Client: The target is a Toprim domain-containing protein from Candidatus Bathyarchaeota archaeon: MKAISALMKEKEEKIQLLMGCLAEETARGIPIVVEGKRDVEALRAMGISGRIIPAKTGRKTFMEVVRELEECETREVILLLDFDRKGREWTRRLERHLEGSGIKPNLYFWNGLLELVWTDVKDVEGLPAYLKNLRAKMGKAEQ

The starting antibody Fv, numbered sequentially along each chain, is: VH: QVQLQQPGSELVRPGASVKLSCKASGYSSRAKIIHWVKQRPGQGLEWIGNIITFFGYTNYNEKFKRKATLTVDTSSNTAYMELSSLTSEDSAVYFCTVKVFAYWGQGTSVTVSS VL: DVVMTQTPLSLPVSLGDQASISCRSSQSLLNRDGNNQLHWYLQKPGQSPKLLIYKASNRASGVPDRFSGSGSGTDFTLKISRVEAEDLGVYFCSQIFFTPLTFGGGTKLEIK

Folding the sequences together gives this model.
């Protein structure tokens, strides 16, 4: 059985690995859909550049989000909505509509993050603080 | 320095399968996006697909979905592409690349011969 | 699929000449951030492609300043101000914006 600090380090590393690959895809120009402005800020703080579309700004409806994504020139969109039940429902609906419009919904990063953090983090906004807390816990466990 | 190591050549029979390897070194991340590219002699380059190593997430060019299977062995930091039901049209050099075509392996020359 | 058309197919030059290679995309490669998702490569005989220019106009590390890239949207140009013997080979463009990723057919730079 691994020590507690080793398990925390492994989780922190997996999140960083996934974010590095996300950064590479967005640098290619693939847009990311998140829920709100704070999620955009969190991704920027983690080094993600490129187009990030907040879905729930200015009282946007589901169909207004869909139209905005249909106007994207790419045929692929990365979905990084909330990890809770409402976010999962939105993700499923958006996935179906994008596929029907010939736009590939990329859920790889959402699924990967969900598997790693879902018990502790509700949204992308919470990731930077979660990582900071995880590192602090690793420091205490080693003392 | 990033290096992608590929075997130089593979001689295979029609109808068989071949599994090509791409081993990364000098790359600090255990996860990377490895793309595979086909080049037939005297012809251009064709993108086959990619895999995010460590996690095993794949994306394929529709043209190659029934021809190529991308996998990864995370313990050895090695990506694989299996080509199935080989024909003479599969005779080509196959490259692996990272950083969206920034760094290329030396390529594996596959020859399909009866 | 996005078609990448390169011209000319073959470009004979004398050493020291300026060379110009065109790449045209069937769809705009300019993203909303103002970046053109187009790269240029040189492949010498028996070697793998080597990146020269990324995002239409940025020289990769170690690439001499005699190489320059320009253009936006659908029309792109690679220029070599003074061709040297080491510059001979086949030049490719690629678009990395649309899936599937696609390449131009190549331009062979060769001695007259």
């Amino acid at each position: 059985m691994k020590a507690i600090s080793a398990l925390m380090k492994e989780k922190e590393e997996k999140i960083q690995l996934l974010m590095g690959c996300l950064a590479e895809e967005t640098a290619r120009g693939i847009p990311i859909v998140v829920e709100g402005k704070r999620d955009v800020e969190a991704l920027r703080a983690m080094g993600i550049s490129g187009r990030i579309i907040p879905a729930k700004t200015g009282r946007k409806t589901f169909m207004e989000v869909v139209r905005e994504l249909e106007e994207c020139e790419t045929r692929e969109v990365i979905l990084l909505l909330d990890f809770d039940r409402k976010g999962r429902e939105w993700t499923r609906r958006l996935e179906r509509h994008l596929e029907g419009s010939g736009i590939k919904p990329n859920l790889y990063f959402w699924n990967g993050l969900l598997e790693l953090v879902w018990t502790d983090v509700k949204d992308v906004e919470g990731l930077p603080a979660y990582l900071k807390n995880l590192r602090a816990k690793m420091g205490k466990a080693e003392q | 320095q990033v290096q992608l190591q590929q075997p130089g050549s593979e001689l295979v029979r029609p109808g068989a399968s071949v599994k090509l390897s791409c081993k990364a070194s000098g790359y600090s991340s255990r996860a990377k996006i490895i793309h595979w590219v086909k080049q037939r002699p005297g012809q251009g380059l064709e993108w086959i697909g990619n895999i995010i190593t460590f996690f095993g997430y794949t994306n394929y060019n529709e043209k190659f979905k029934r021809k190529a299977t991308l996998t990864v062995d995370t313990s050895s930091n090695t990506a694989y592409m299996e080509l199935s039901s080989l024909t003479s049209e599969d005779s080509a050099v196959y490259f692996c690349t990272v950083k969206v075509f920034a760094y290329w392996g030396q390529g594996t020359s596959v020859t399909v011969s009866s | 699929d996005v078609v990448m058309t390169q011209t000319p197919l073959s470009l004979p030059v004398s050493l020291g000449d300026q060379a110009s290679i065109s790449c045209r995309s069937s769809q705009s490669l300019l993203n909303r951030d103002g970046n053109n998702q187009l790269h240029w490569y040189l492949q010498k005989p028996g070697q793998s492609p080597k990146l020269l220019i990324y995002k239409a106009s940025n020289r990769a590390s170690g690439v001499p300043d005699r190489f320059s890239g320009s253009g936006s949207g659908t029309d792109f140009t690679l220029k070599i101000s003074r061709v040297e013997a080491e510059d001979l080979g086949v030049y490719f463009c690629s678009q990395i914006f649309f899936t599937p990723l696609t390449f131009g057919g190549g331009t062979k730079l060769e001695i007259k």

Consultant: Every structure and outcome here is predicted, and none is measured.

Client: With H: and L: marking the antibody's heavy and light chains, and target residues unprefixed, what do H:K99→V and H:V100→R do?

Consultant: H:K99 grazes E24, while H:V100 rests against E24 and R28. The variant scores far below the starting design, which remains the incumbent. No reliable pose emerges, possibly because the new arginine is repelled by R28.

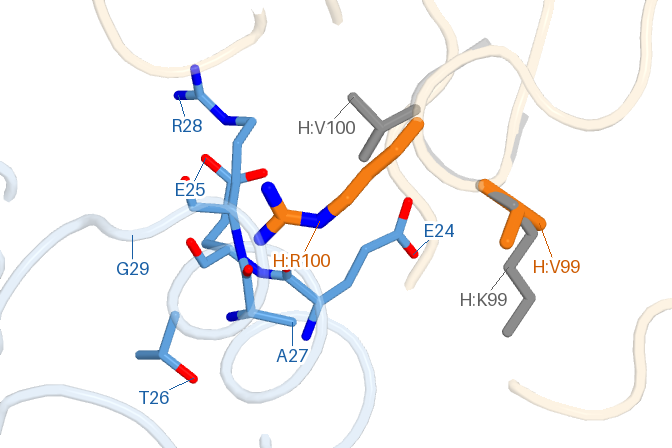
H:K99→V and H:V100→R overlaid on the earlier pose near E24 and R28, with old side chains gray, new ones orange and target residues blue. In every panel, a dashed line is a polar contact in that particular model; the text counts only contacts that most of the models share.

Client: What about H:A31→G with L:I96→D?

Consultant: H:A31 touches L17, and L:I96 lies against R28, hydrogen-bonding to it through the backbone. The calculation strongly disfavors the pair and leaves its placement uncertain. Both substitutions remove nonpolar surface, which may outweigh any attraction between aspartate and R28.

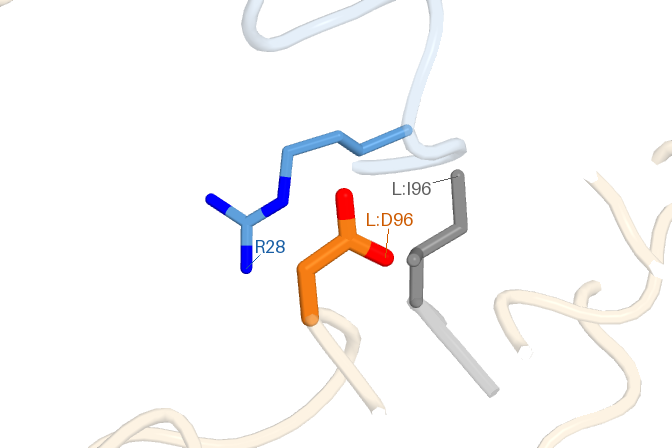
L:I96→D beside R28.

Client: And H:I33→R with H:T58→D?

Consultant: H:I33 sits against C21, E24 and E25, and the H:T58 backbone bonds to Y108. This variant is predicted to destabilize the complex greatly, with no dependable pose. Despite the nearby glutamates, arginine may fit poorly in the isoleucine's space.

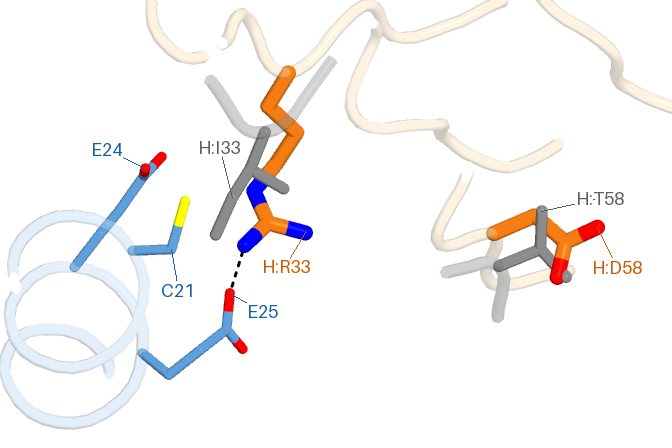
H:I33→R and H:T58→D, shown with C21, E24 and E25.

Client: What is the effect of H:K32→M with L:I96→Y?

Consultant: H:K32 just reaches C21, while L:I96 has its packing and backbone bond with R28. The calculation puts this variant far below the incumbent. With the pose unresolved, contacts cannot explain why, though a tyrosine ring might crowd R28.

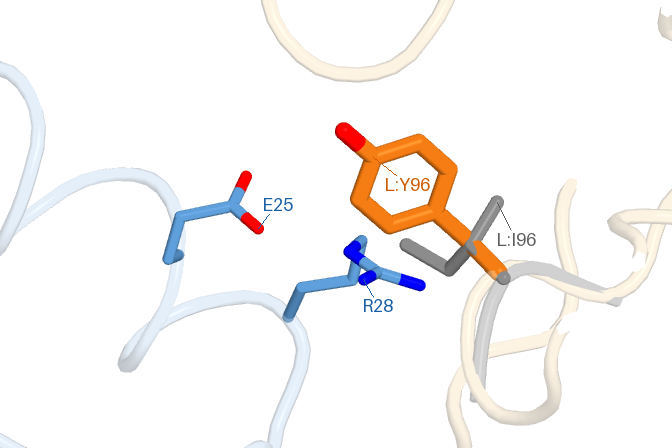
L:I96→Y overlaid on the earlier pose near E25 and R28.

Client: How do H:I33→L and L:D33→N fare?

Consultant: H:I33 covers the patch of C21, E24 and E25, while L:D33 only brushes G50. The variant falls far below the incumbent and cannot be placed reliably. The patch may need isoleucine's branching near the backbone, though the lost light-chain charge could also matter.

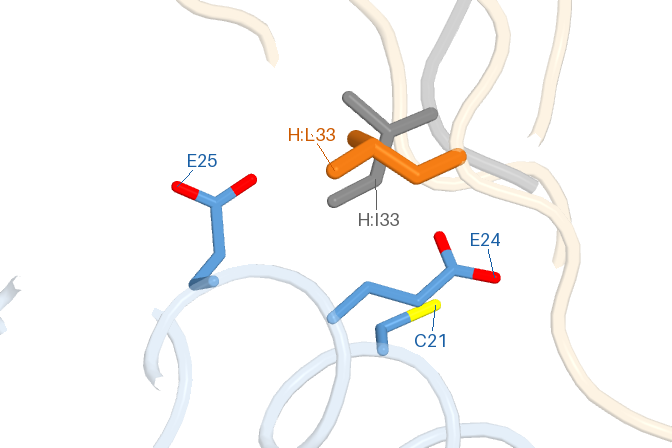
H:I33→L beside C21, E24 and E25.

Client: What happens with H:R30→E and L:F98→L?

Consultant: H:R30 forms a salt bridge with E13, and L:F98 leans on E73 and T74. These substitutions are heavily disfavored. The pose is uncertain, but the reversed charge could repel E13, and leucine offers less packing surface than a ring.

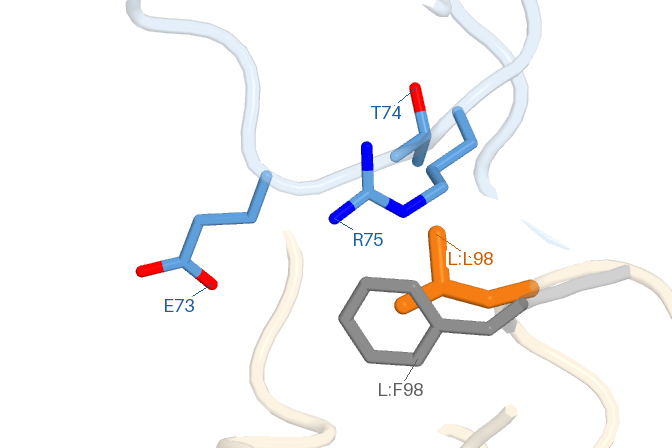
L:F98→L overlaid on the earlier pose near E73, T74 and R75.

Client: And H:I52→M with L:Q37→K?

Consultant: H:I52 contacts C21 and F109, and L:Q37 touches R28. The pair is predicted to stabilize the complex, so both substitutions enter the incumbent. H:M52 keeps the old contacts and reaches E25 and Y108, while L:K37 stays against R28 and hydrogen-bonds to the A27 backbone. The pose shifts, drawing H:A31, H:F54 and H:F55 off L17. Longer, flexible side chains plausibly help, though their contributions cannot be separated.

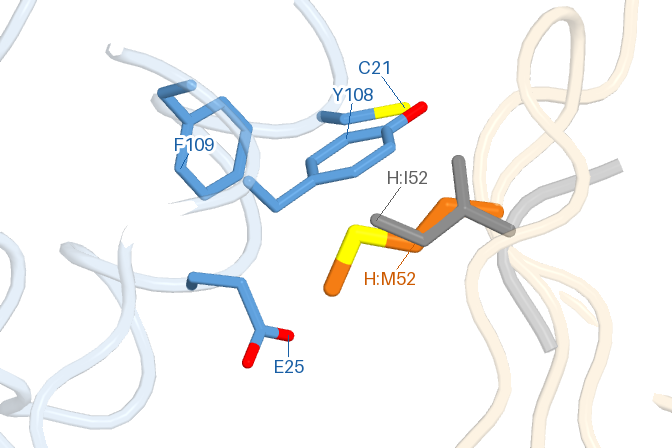
H:I52→M among C21, E25, Y108 and F109.

Client: What of H:T53→Q with L:I96→D?

Consultant: H:T53 skims L17, and L:I96 still has its packing and backbone bond with R28. The variant scores far below the new incumbent, without a trustworthy pose. This aspartate appears in another losing pair, which casts suspicion on it without isolating it.

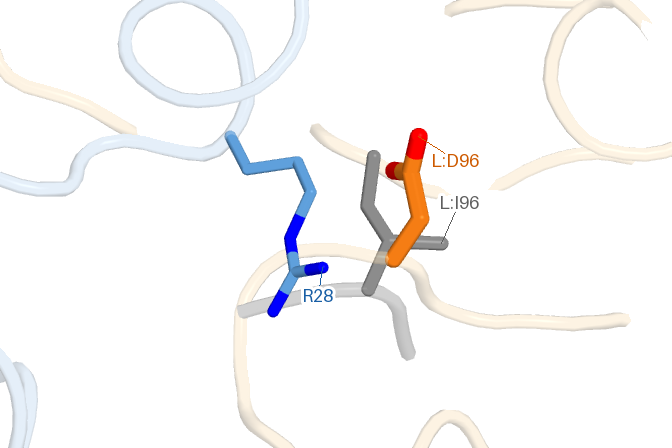
L:I96→D next to R28.

Client: How about H:K32→T and H:F54→V?

Consultant: H:K32 lies against L17 and G20, and H:F54 against K14 and L116. The calculation strongly favors this variant, which becomes the incumbent. H:T32 contacts G20 and C21 and hydrogen-bonds to E24, while H:V54 nestles among K14, L17 and L18. Elsewhere, H:K99 gains a salt bridge to E24, H:F55 reaches L116, and the H:T58 backbone bonds to Y108, although H:Y57 loses a bond to K104. The smaller side chains may let the heavy-chain loops settle against the helix.

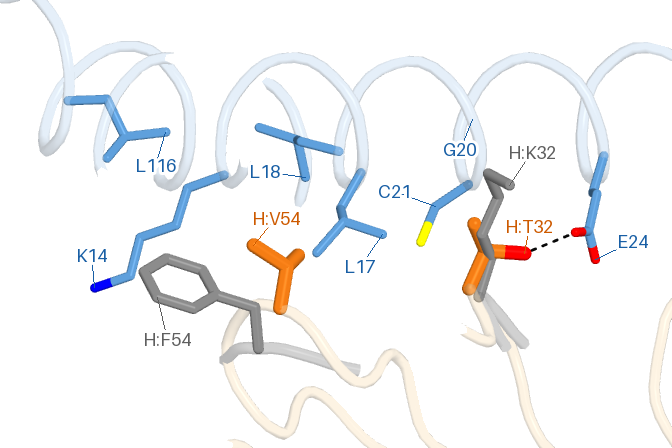
H:K32→T and H:F54→V with K14, L17, L18, G20, C21 and E24.

Client: What follows from H:Y57→N and L:K37→Q?

Consultant: H:Y57 rests on Y108, and L:K37 touches R28 and bonds to A27. A large destabilization is predicted. The replacements still contact Y108 and R28, but the A27 bond disappears, as does a salt bridge from L:R32 to E73. Losing these and an aromatic ring probably contributes.

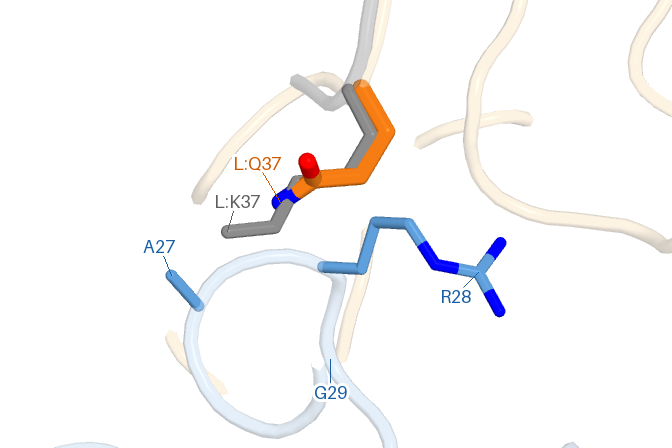
L:K37→Q beside A27, R28 and G29.

Client: And H:V54→W with L:F98→R?

Consultant: H:V54 fits among K14, L17 and L18, while L:F98 touches T74. The result is far below the incumbent, with no clear placement. Tryptophan may be too bulky, consistent with the earlier gain when valine replaces phenylalanine, but the arginine could share the blame.

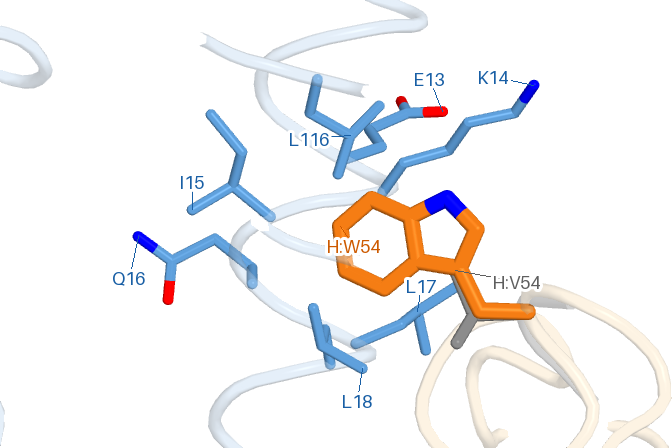
H:V54→W overlaid on the earlier pose near K14, L17, L18 and L116.

Client: What do L:K37→E and L:T99→I do?

Consultant: L:K37 hydrogen-bonds to the A27 backbone, and L:T99 to R28. The calculation disfavors the pair. L:E37 still lies against R28 and L:I99 grazes R28 and E76, but both bonds are gone. Like glutamine, glutamate may lack lysine's reach, and it cannot ordinarily donate a hydrogen bond to a backbone carbonyl.

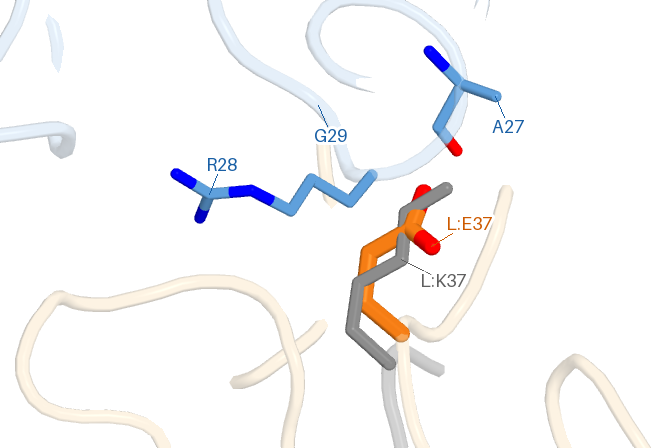
L:K37→E beside A27, R28 and G29.

Client: How does H:T32→A with L:N31→Y compare?

Consultant: H:T32 contacts G20 and C21 and bonds to E24, whereas L:N31 hardly reaches G29 and E73. This variant scores far below the incumbent. L:Y31 meets G29 and E73 and bonds to the G29 backbone. H:A32 keeps its packing but loses the E24 bond, and the salt bridges from H:K99 to E24 and L:R32 to E73 vanish. The threonine hydroxyl may help organize the contacts around E24.

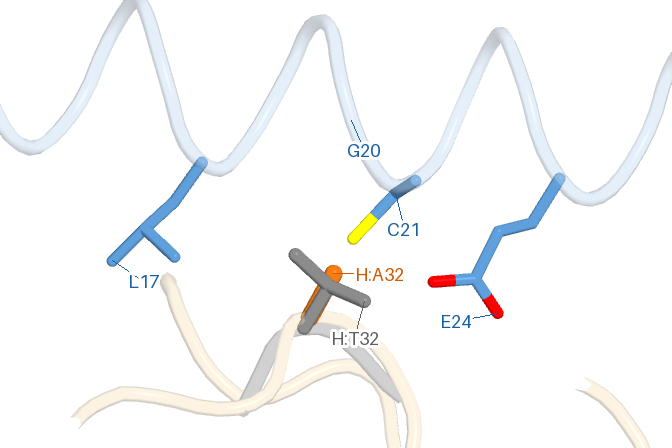
H:T32→A near G20, C21 and E24.

Client: What about H:Y57→M and L:I96→M?

Consultant: H:Y57 lies on Y108, and the L:I96 backbone bonds to R28. The variant is strongly disfavored. The methionines preserve those contacts, so the cause may be indirect: H:T58, H:K99 and L:T99 lose their polar links to Y108, E24 and R28, respectively, though H:F55 gains a backbone bond to Y108.

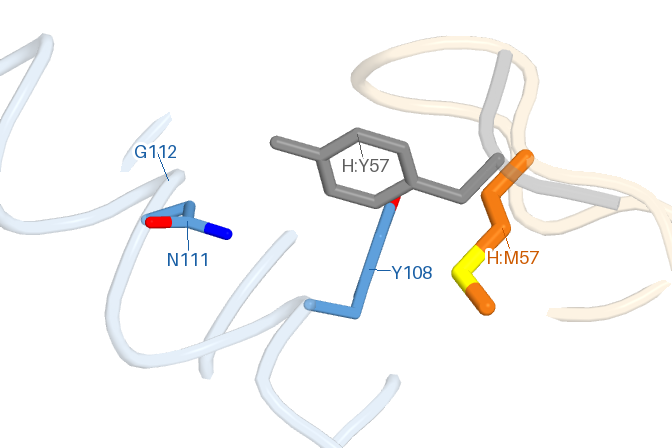
H:Y57→M near Y108, N111 and G112.

Client: And H:T58→I with L:L101→F?

Consultant: H:T58 bonds to Y108 through its backbone, and L:L101 brushes R28. Together the substitutions are predicted to destabilize the complex. H:I58 keeps the backbone bond, and L:F101 presses against R28. That arginine gains a bond to the L:F97 backbone but loses its bond to L:T99. These mixed changes do not clearly explain the result.

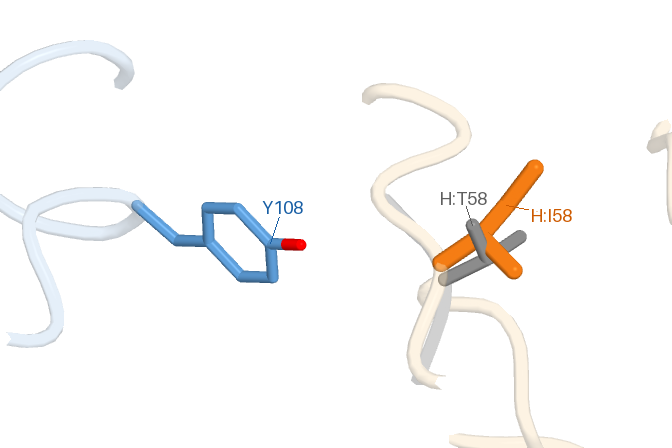
H:T58→I beside Y108.

Client: How do H:Y57→S and L:L101→D fare?

Consultant: H:Y57 contacts Y108, and L:L101 sits at the edge of R28. The variant scores far below the incumbent and has no reliable pose. Serine, like asparagine and methionine, may be a poor substitute for the ring, and partly burying aspartate could add a cost.

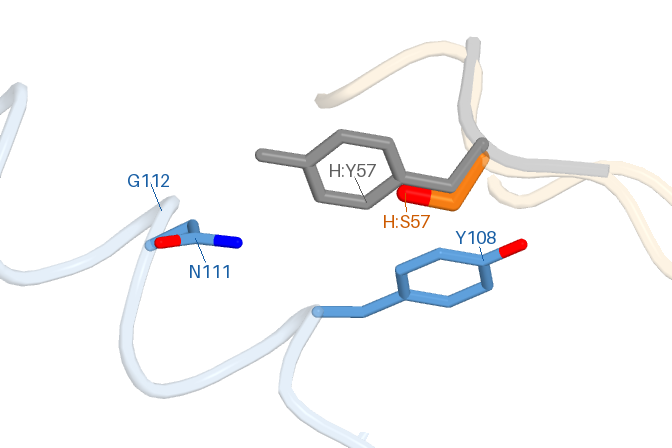
H:Y57→S overlaid on the earlier pose near Y108, N111 and G112.

Client: Which design comes out best overall?

Consultant: The one carrying H:K32→T, H:I52→M, H:F54→V and L:Q37→K scores far above the start and has a confidently predicted interface: VH: QVQLQQPGSELVRPGASVKLSCKASGYSSRATIIHWVKQRPGQGLEWIGNIMTVFGYTNYNEKFKRKATLTVDTSSNTAYMELSSLTSEDSAVYFCTVKVFAYWGQGTSVTVSS VL: DVVMTQTPLSLPVSLGDQASISCRSSQSLLNRDGNNKLHWYLQKPGQSPKLLIYKASNRASGVPDRFSGSGSGTDFTLKISRVEAEDLGVYFCSQIFFTPLTFGGGTKLEIK

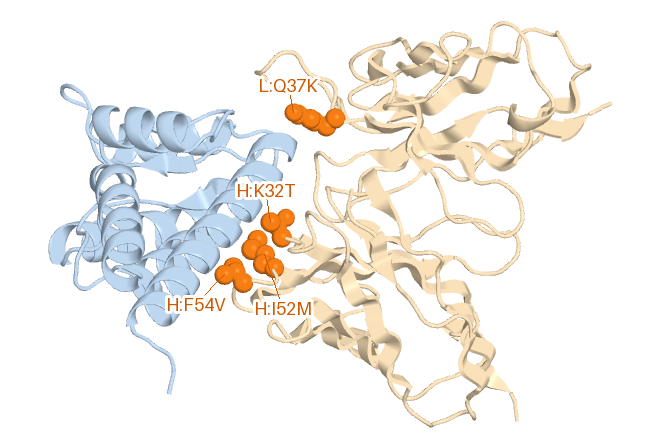
The final complex, with the target pale blue, the binder pale orange and side chains that differ from the start as orange spheres.

Client: What does this target want from a binder?

Consultant: Along the helix from K14 to E25, the predictions favor compact, branched side chains: H:V54 and H:I33 for packing, and H:T32 for a hydroxyl that joins H:K99 in engaging E24. Flexible H:M52 spans C21, Y108 and F109, while aromatic H:F55 and H:Y57 cover the helix from Y108 to L116.

The light chain surrounds R28, with L:K37 bonding to the neighboring A27 backbone, and L:T99 and the L:I96 backbone bonding to R28 itself. L:F97 and L:F98 cover the loop around T74, and L:R32 pairs with E71 and E73.

The predictions disfavor variants with bulk at H:54, no ring at H:57, replacements for H:I33 or L:I96, or lost hydrogen bonds to E24 and A27. Variants that place an acidic residue near R28 also score lower. Because the substitutions come in pairs, each single-position preference remains an inference.